# Fitting a nanobody to an SseB N-terminal domain

The chemical problem at this site is to cover hydrophobic side chains while satisfying the backbone groups and charges around them, on a surface that mixes strands, loops and a little helix. The target is an SseB protein N-terminal domain-containing protein from Pseudomonadota. All structures and binding outcomes here are computed, with no experiment behind them.

Target sequence: MTQEESNIDVNKAVENPVLVAAMERVAREGSDEAKDELLKQLLQANYLAAMFAENLKISSNEENQKTIEQGSTFGVLSAENDGKNYLVLFTDWQALGAYTDQQVSGWILPGQQAWSFALQGDTYDGVVINPAHNALPLERPTLEYLLHLASQ

Starting nanobody: QVQLVESGGGLVQAGGSLRLSCAASGRTFGNNATGWFRQAPGKEREFVAAIDGGDGDMYYADSVKGRFTISRDNAKNTVYLQMNSLKPEDTAVYYCAAASDILNFLAGIGIDYWGQGTQVTVSS

Co-folded model of the target and the binder:
């Protein structure tokens, strides 16, 4: 490239090596010290959610123009386990790719926003982080605690 | 990192036209989806139009189809909204926005950058 190219980044990076290490430590040890470190890292991380078109109503014309019709809906990837519904979050794109090859768009959000979103209404019973490998479920009481700590 | 600045709003008679501009500072739009939302007093912000930076496809809300045209000038790093046949119900603050892909833009979730907004008022 003969000149520096500057553009808006279309693929935002999300990487959480310290959080992943804390999650692995809790899985290995389960000590109070490991859990305290995990809590700290959960509060500081940004998370990746996966969005998809659930019911997208589009009509096209010959001029490469598309109309988004009323009634179009969008979803965020979730998982059901034992009758409970969990918002799925990922620590990185590799974790997302290990879980699904569904065509999704990324939504990167800080922990406070993630907990708040998962707690809206009664849609979710919790969050699950990295469901494909070393899954970490966080139930609603834990999310409420995390949100309380993030607001101080 | 990126600042979006709208211009071109104002007061116009019903049936008239306006052209909104949105310039990105310091960076190009690249493959980002870019376009416009609007918010009328007492209403939720709603999608108006977008252009997909990847394939150039143009998307419109049904309420503006055939009256509004979105375009992008990559050399000027600017996206435009040509608004024709304006109606009083088009009165709103118009916001420029950019998102990493078109799905995020259409959903109005995960918008990476918002402009500060420009007022459009259509009098009867």
């Amino acid at each position: 490239m003969t000149q520096e190219e500057s553009n808006i980044d279309v693929n935002k990076a999300v990487e959480n090596p310290v959080l992943v290490a804390a999650m692995e430590r809790v899985a290995r040890e389960g000590s109070d010290e490991a859990k305290d470190e995990l809590l700290k890292q959960l509060l500081q991380a940004n998370y990746l959610a996966a969005m998809f078109a659930e019911n997208l109503k589009i009509s096209s014309n010959e001029e490469n123009q598309k109309t988004i019709e009323q009634g179009s809906t969008f979803g965020v990837l979730s998982a059901e386990n034992d009758g409970k519904n969990y918002l799925v979050l990922f620590t990185d794109w590799q974790a997302l790719g290990a879980y699904t090859d569904q065509q999704v768009s990324g939504w990167i959000l800080p922990g406070q926003q993630a907990w708040s979103f998962a707690l809206q209404g009664d849609t979710y019973d919790g969050v699950v982080i990295n469901p494909a490998h070393n899954a970490l479920p966080l139930e609603r009481p834990t999310l409420e605690y995390l949100l309380h700590l993030a607001s101080q | 990192q990126v600042q979006l600045v709208e211009s071109g709003g104002g007061l116009v008679q019903a049936g008239g036209s306006l052209r909104l501009s949105c310039a990105a500072s310091g960076r190009t739009f690249g493959n980002n989806a870019t376009g416009w939302f609007r918010q009328a007093p007492g209403k939720e912000r709603e999608f108006v139009a977008a252009i997909d930076g990847g394939d150039g496809d143009m998307y419109y809300a049904d309420s503006v189809k055939g009256r509004f045209t979105i375009s992008r000038d990559n050399a000027k790093n600017t996206v435009y909204l040509q608004m024709n046949s304006l109606k009083p119900e088009d009165t709103a603050v118009y916001y420029c926005a950019a998102a990493s892909d078109i799905l995020n833009f259409l959903a109005g979730i995960g918008i990476d950058y918002w402009g500060q907004g420009t007022q459009v008022t259509v009098s009867s």

Numbering runs sequentially along each chain, with no antibody scheme, and residues are the nanobody's unless marked as the target's. At the start, CDR1 lies along the target's N-terminal loop, CDR2 and the adjoining framework pair with target strand Asn64 to Ile68, and CDR3 covers target Met51, Phe74 and Trp107. Each mutant is compared with the parent sequence, meaning the best design so far.

## Asn32→Pro + Asn104→Leu

Asn32 in CDR1 rests on target Ile8 and Val10. Asn104 in CDR3 touches target Met51 and hydrogen-bonds to the backbone of target Gly106. With both substitutions introduced, predicted affinity rises, and this mutant becomes the parent sequence.

Pro32 only grazes target Val10, while nearby Phe29 picks up target Asp9. Leu104 gives up the hydrogen bond but lies against target Met51, Ser105, Gly106 and Trp107. Leucine plausibly suits this greasy patch better than an amide, although either substitution could be responsible.

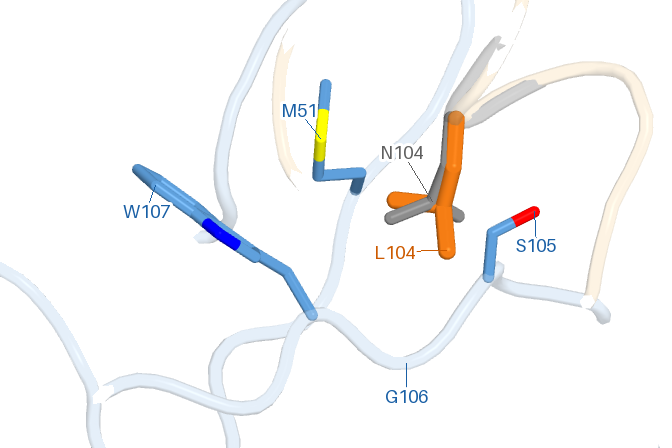
Asn104→Leu, with the old side chain gray, the new one orange, and target Met51, Ser105, Gly106 and Trp107 blue. The close-ups each come from a single predicted structure, whose polar contacts are dashed; the description keeps to bonds found in a majority of the models.

## Phe29→Ser + Gly110→Ser

Phe29 in CDR1 leans on target Asp9, and Gly110 in CDR3 brushes target Trp107. Modelled binding with this pair worsens, so it is dropped.

Both serines make only glancing contacts. The cost may come from losing the aromatic ring, glycine's backbone freedom, or both.

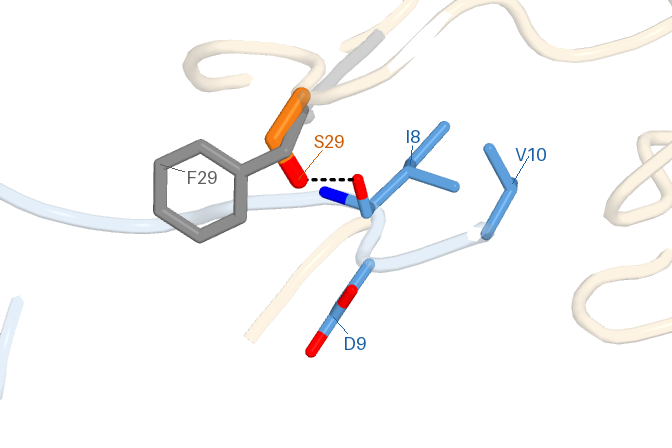
Phe29→Ser beside target Ile8, Asp9 and Val10.

## Leu103→Asp

Leu103 in CDR3 sits against target Phe52, Ala53, Phe74 and Ser105. This mutant's computed affinity is lower than that of the parent sequence, so leucine stays.

Asp103 merely skims the surface. A carboxylate is expensive to strip of water, and these largely nonpolar surroundings probably offer little in return.

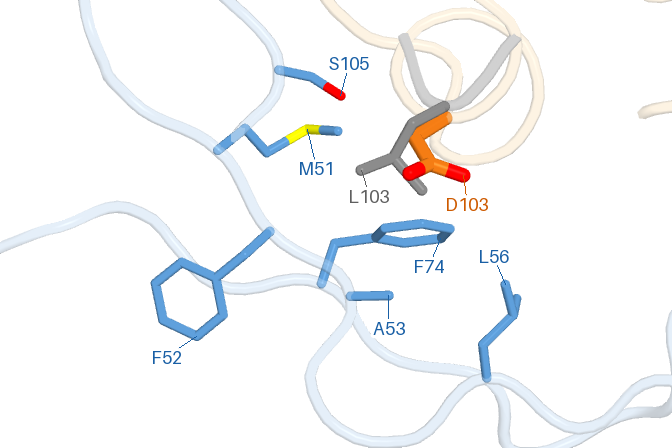
Leu103→Asp among target Met51, Phe52, Ala53, Leu56, Phe74 and Ser105.

## Ile109→Val

Ile109 in CDR3 contacts target Met51 and Trp107. With valine, predicted binding holds about steady, and the parent sequence is kept.

The nanobody shifts, and Val109 still reaches both residues, which may explain why losing one carbon is tolerated here.

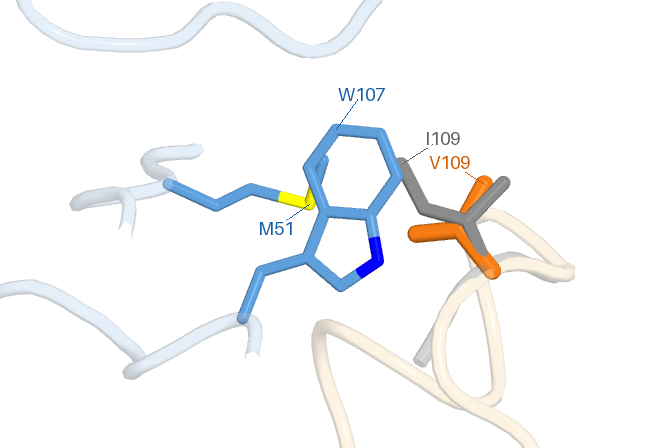
Ile109→Val next to target Met51 and Trp107.

## Asn31→Ile + Ala107→Tyr

Asn31 in CDR1 has no stable contact, while Ala107 in CDR3 touches target Phe74. Applied to this binder, the pair is predicted to be highly beneficial, and both substitutions are carried forward.

Tyr107 lies against target Met51, Leu56 and Phe74 and hydrogen-bonds to the backbone of target Phe52 and Gly75. Ile31 only brushes target Ile8 and Ser6. The nanobody also repositions, and Gly30 gains a backbone hydrogen bond to target Asn7. Tyrosine is the likelier contributor, since its ring covers nonpolar surface while its hydroxyl can satisfy backbone groups, but its effect is not isolated.

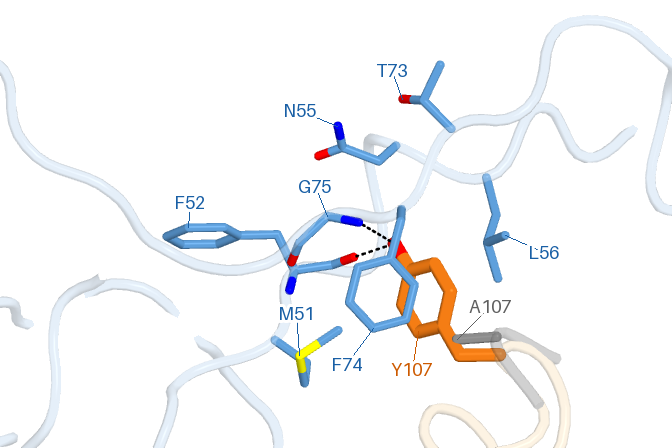
Ala107→Tyr with target Met51, Phe52, Leu56, Phe74 and Gly75.

## Ile109→Val alongside Ile31 and Tyr107

Ile109 now contacts target Phe74 as well as Met51 and Trp107. With valine introduced, predicted affinity falls sharply, so isoleucine stays.

Val109 keeps the two aromatic partners but loses target Met51. The shorter side chain apparently cannot span all three in the new pose, so a substitution's earlier tolerance need not survive changes nearby.

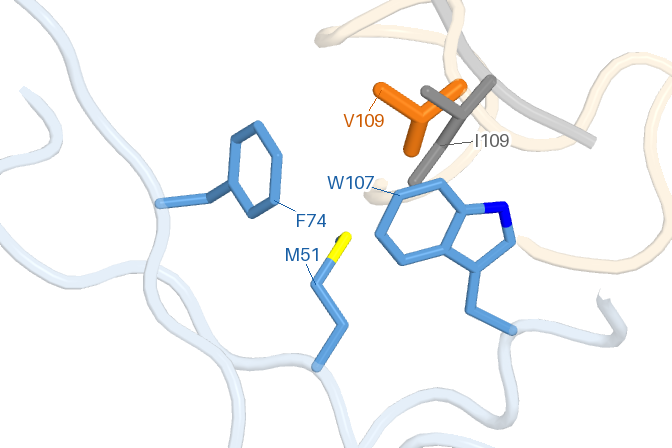
Ile109→Val with target Met51, Phe74 and Trp107.

## Arg27→Tyr + Tyr107→Ala

Arg27 in CDR1 grazes target Glu5. Tyr107 contacts target Met51, Leu56 and Phe74 and bonds to the neighboring backbone. Modelled binding with this pair worsens greatly, and the mutant is discarded.

Ala107 still touches target Met51 and Phe74, but target Leu56 and the hydrogen bonds are lost, and the pose moves. Tyr27 only skims target Ile8. This supports an anchoring role for Tyr107, though position 27 may contribute.

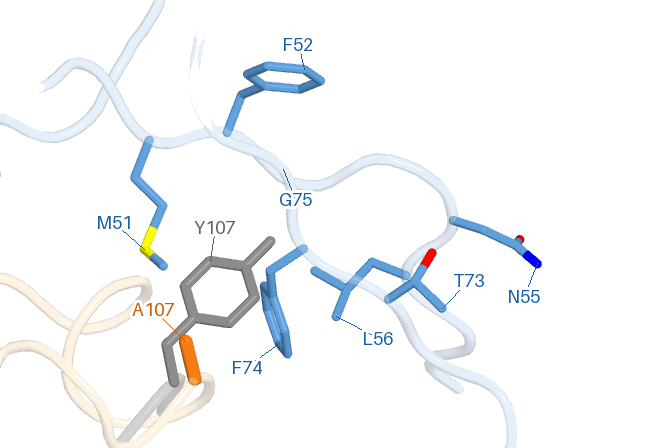
Tyr107→Ala with target Met51, Phe52, Leu56, Phe74 and Gly75.

## Gly30→Ser + Ile109→Val

Gly30 in CDR1 shares a backbone hydrogen bond with target Asn7, and Ile109 spans target Met51, Phe74 and Trp107. The mutant's expected affinity is far lower than that of the parent sequence, which stands.

Ser30 lacks the hydrogen bond, and Val109 again misses target Met51. Valine alone already carries a large penalty, so serine's share is unclear.

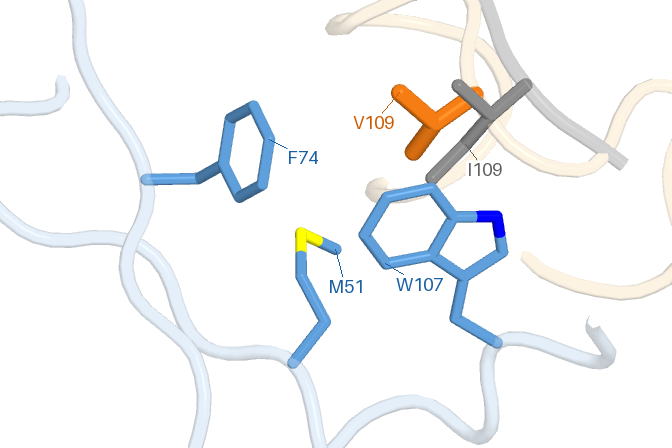
Ile109→Val facing target Met51, Phe74 and Trp107.

## Ile102→Leu

Ile102 in CDR3 makes no lasting contact with the target. With leucine, predicted binding improves, giving a new parent sequence.

Leu102 makes none either. Elsewhere, Asp62 gains a backbone hydrogen bond to target Ile68, while Gly30 loses its bond to target Asn7. An effect on loop shape is possible, but the contacts do not explain the gain.

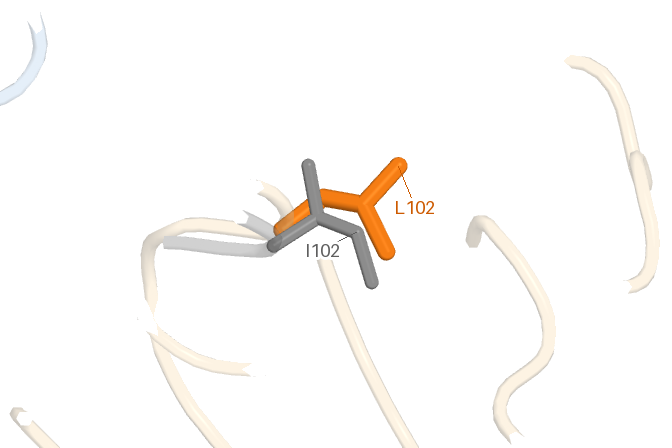
Ile102→Leu, with no target residue near enough to draw.

## Asp101→Tyr

Asp101 in CDR3 hydrogen-bonds to target Ser105. In this binder, tyrosine is predicted to be severely detrimental and is not kept.

The complex cannot be modelled reliably, so the new contacts are unknown. A bulky ring may both break the hydrogen bond and crowd the target strand.

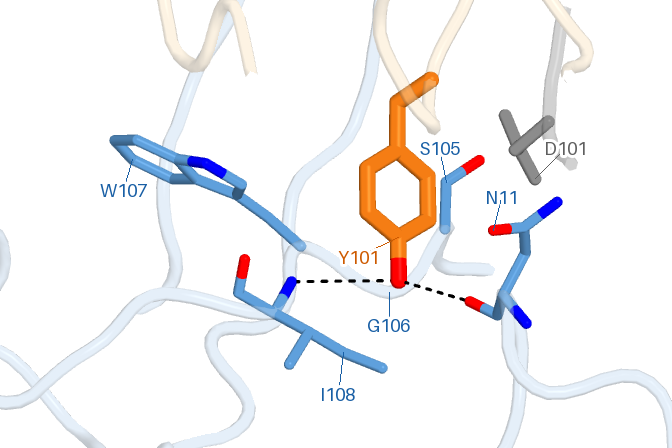
Asp101→Tyr near target Asn11, Ser105, Gly106, Trp107 and Ile108.

## Leu106→Ile + Tyr107→Pro

Both CDR3 residues touch target Leu56, and Tyr107 also engages target Met51, Phe74 and the adjacent backbone. With these substitutions introduced, computed affinity falls steeply, and neither is retained.

No dependable binding arrangement emerges. Proline lacks tyrosine's aromatic ring and hydroxyl and constrains the backbone, making it the main suspect, though branching at Ile106 could also distort the loop.

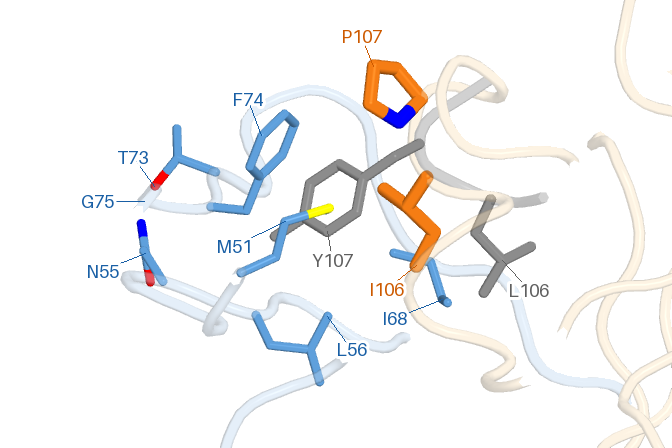
Leu106→Ile + Tyr107→Pro near target Met51, Leu56, Ile68, Phe74 and Gly75.

## Gly110→Ser

Gly110 lightly touches target Lys12 and Trp107. Predicted binding with serine worsens markedly, so glycine stays.

Ser110 makes the same faint contacts, but Leu103 loses target Leu56 and framework Lys65 loses a salt bridge to target Glu69. Glycine may allow a loop conformation that serine disfavors, which would also fit the earlier Phe29→Ser + Gly110→Ser result.

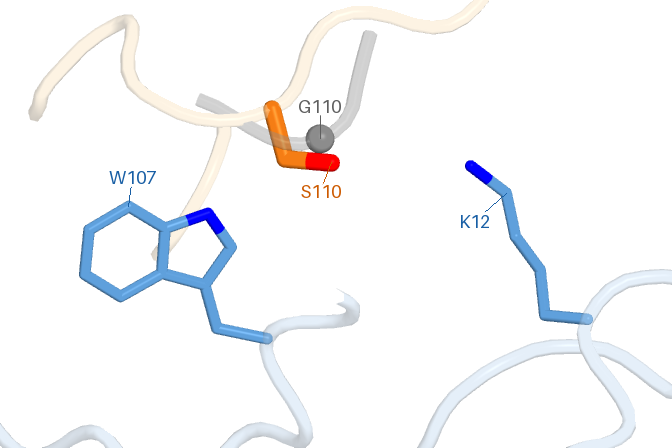
Gly110→Ser beside target Lys12 and Trp107.

## Leu103→Ile

Leu103 now contacts target Met51, Phe52, Ala53, Leu56 and Ser105. The mutant's modelled affinity is about the same as that of the parent sequence, which is retained.

Ile103 keeps only target Ala53 and Ser105, while Leu106 regains target Ile68. Since shedding contacts here costs so little, aspartate's earlier penalty probably owes more to charge than to shape.

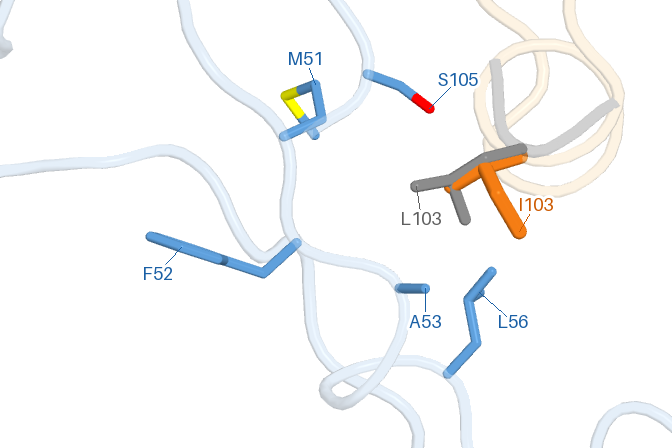
Leu103→Ile among target Met51, Phe52, Ala53, Leu56 and Ser105.

## Arg27→Pro + Ser100→Thr

Arg27 now rests on target Ser6 and Asn7, and Ser100 in CDR3 skims the same loop. With this pair, predicted binding holds roughly steady, and the parent sequence is unchanged.

Pro27 has no persistent contact, Thr100 grazes target Val10, and the salt bridges to target Lys12 and Glu69 disappear. These interactions seem to add little, perhaps because water competes for them.

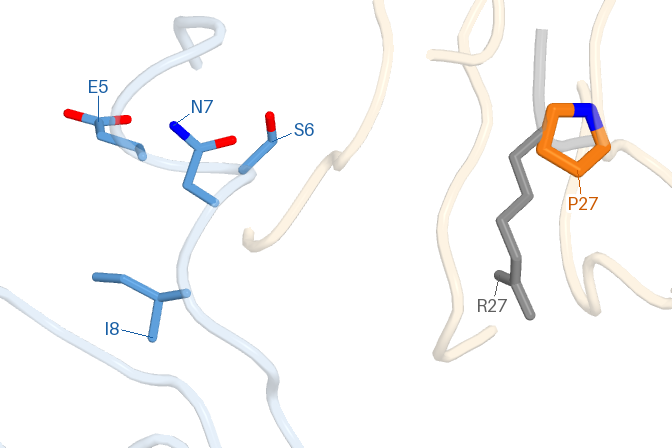
Arg27→Pro along target Glu5, Ser6, Asn7 and Ile8.

## Leu103→Val + Ile109→Met

Leu103 touches target Met51, Phe52, Ala53, Leu56 and Ser105, while Ile109 touches target Met51, Phe74 and Trp107. Applied together, the substitutions are predicted to be strongly detrimental and are dropped.

Val103 keeps only target Ala53 and Ser105, and Met109 only target Phe74 and Trp107. Losing target Met51 at both positions is a plausible cause, although the two effects cannot be separated.

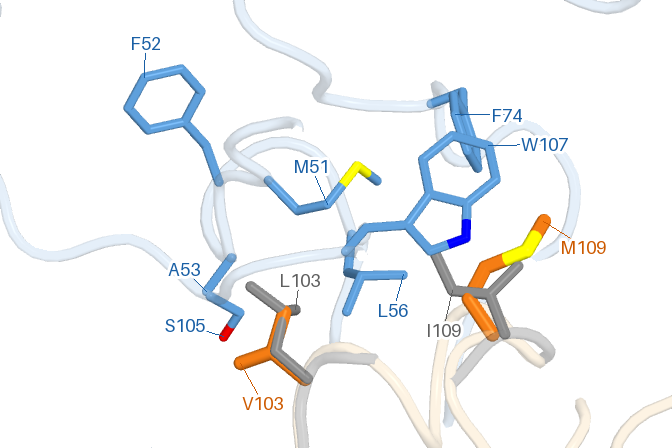
Leu103→Val + Ile109→Met with target Met51, Phe52, Ala53, Leu56, Phe74, Ser105 and Trp107.

## The resulting design and what the target favors

The best design carries Asn31→Ile + Asn32→Pro + Ile102→Leu + Asn104→Leu + Ala107→Tyr. Its interface is modelled with confidence, and it is predicted to bind far better than the starting nanobody.

Final sequence: QVQLVESGGGLVQAGGSLRLSCAASGRTFGIPATGWFRQAPGKEREFVAAIDGGDGDMYYADSVKGRFTISRDNAKNTVYLQMNSLKPEDTAVYYCAAASDLLLFLYGIGIDYWGQGTQVTVSS

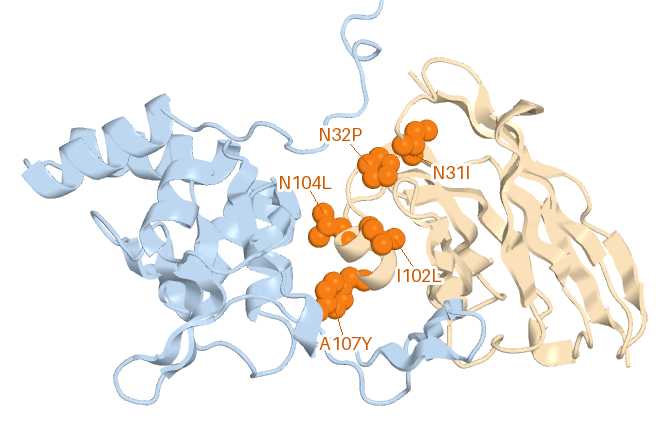
The final complex, with the target pale blue, the nanobody pale orange and the substituted side chains as orange spheres.

The predictions favor a hydrophobic CDR3 gathered around target Met51: leucine or isoleucine at 103, leucine at 104, isoleucine at 109, and a tyrosine at 107 that also bonds to the target backbone. The evidence for 104 and 107 comes from paired substitutions. Around this cluster, they favor Asp101 facing target Ser105, glycine at 110 and, for unclear reasons, leucine at 102. Met58, Tyr60 and Asp62 supply backbone pairing with target Lys66 and Ile68, though no mutant tests those positions.

Position 27 appears more forgiving. The changes to avoid, on these predictions, are a negative charge at 103, a bulky ring at 101, serine at 110, removal of the tyrosine at 107, and any substitution at 109 that no longer reaches target Met51.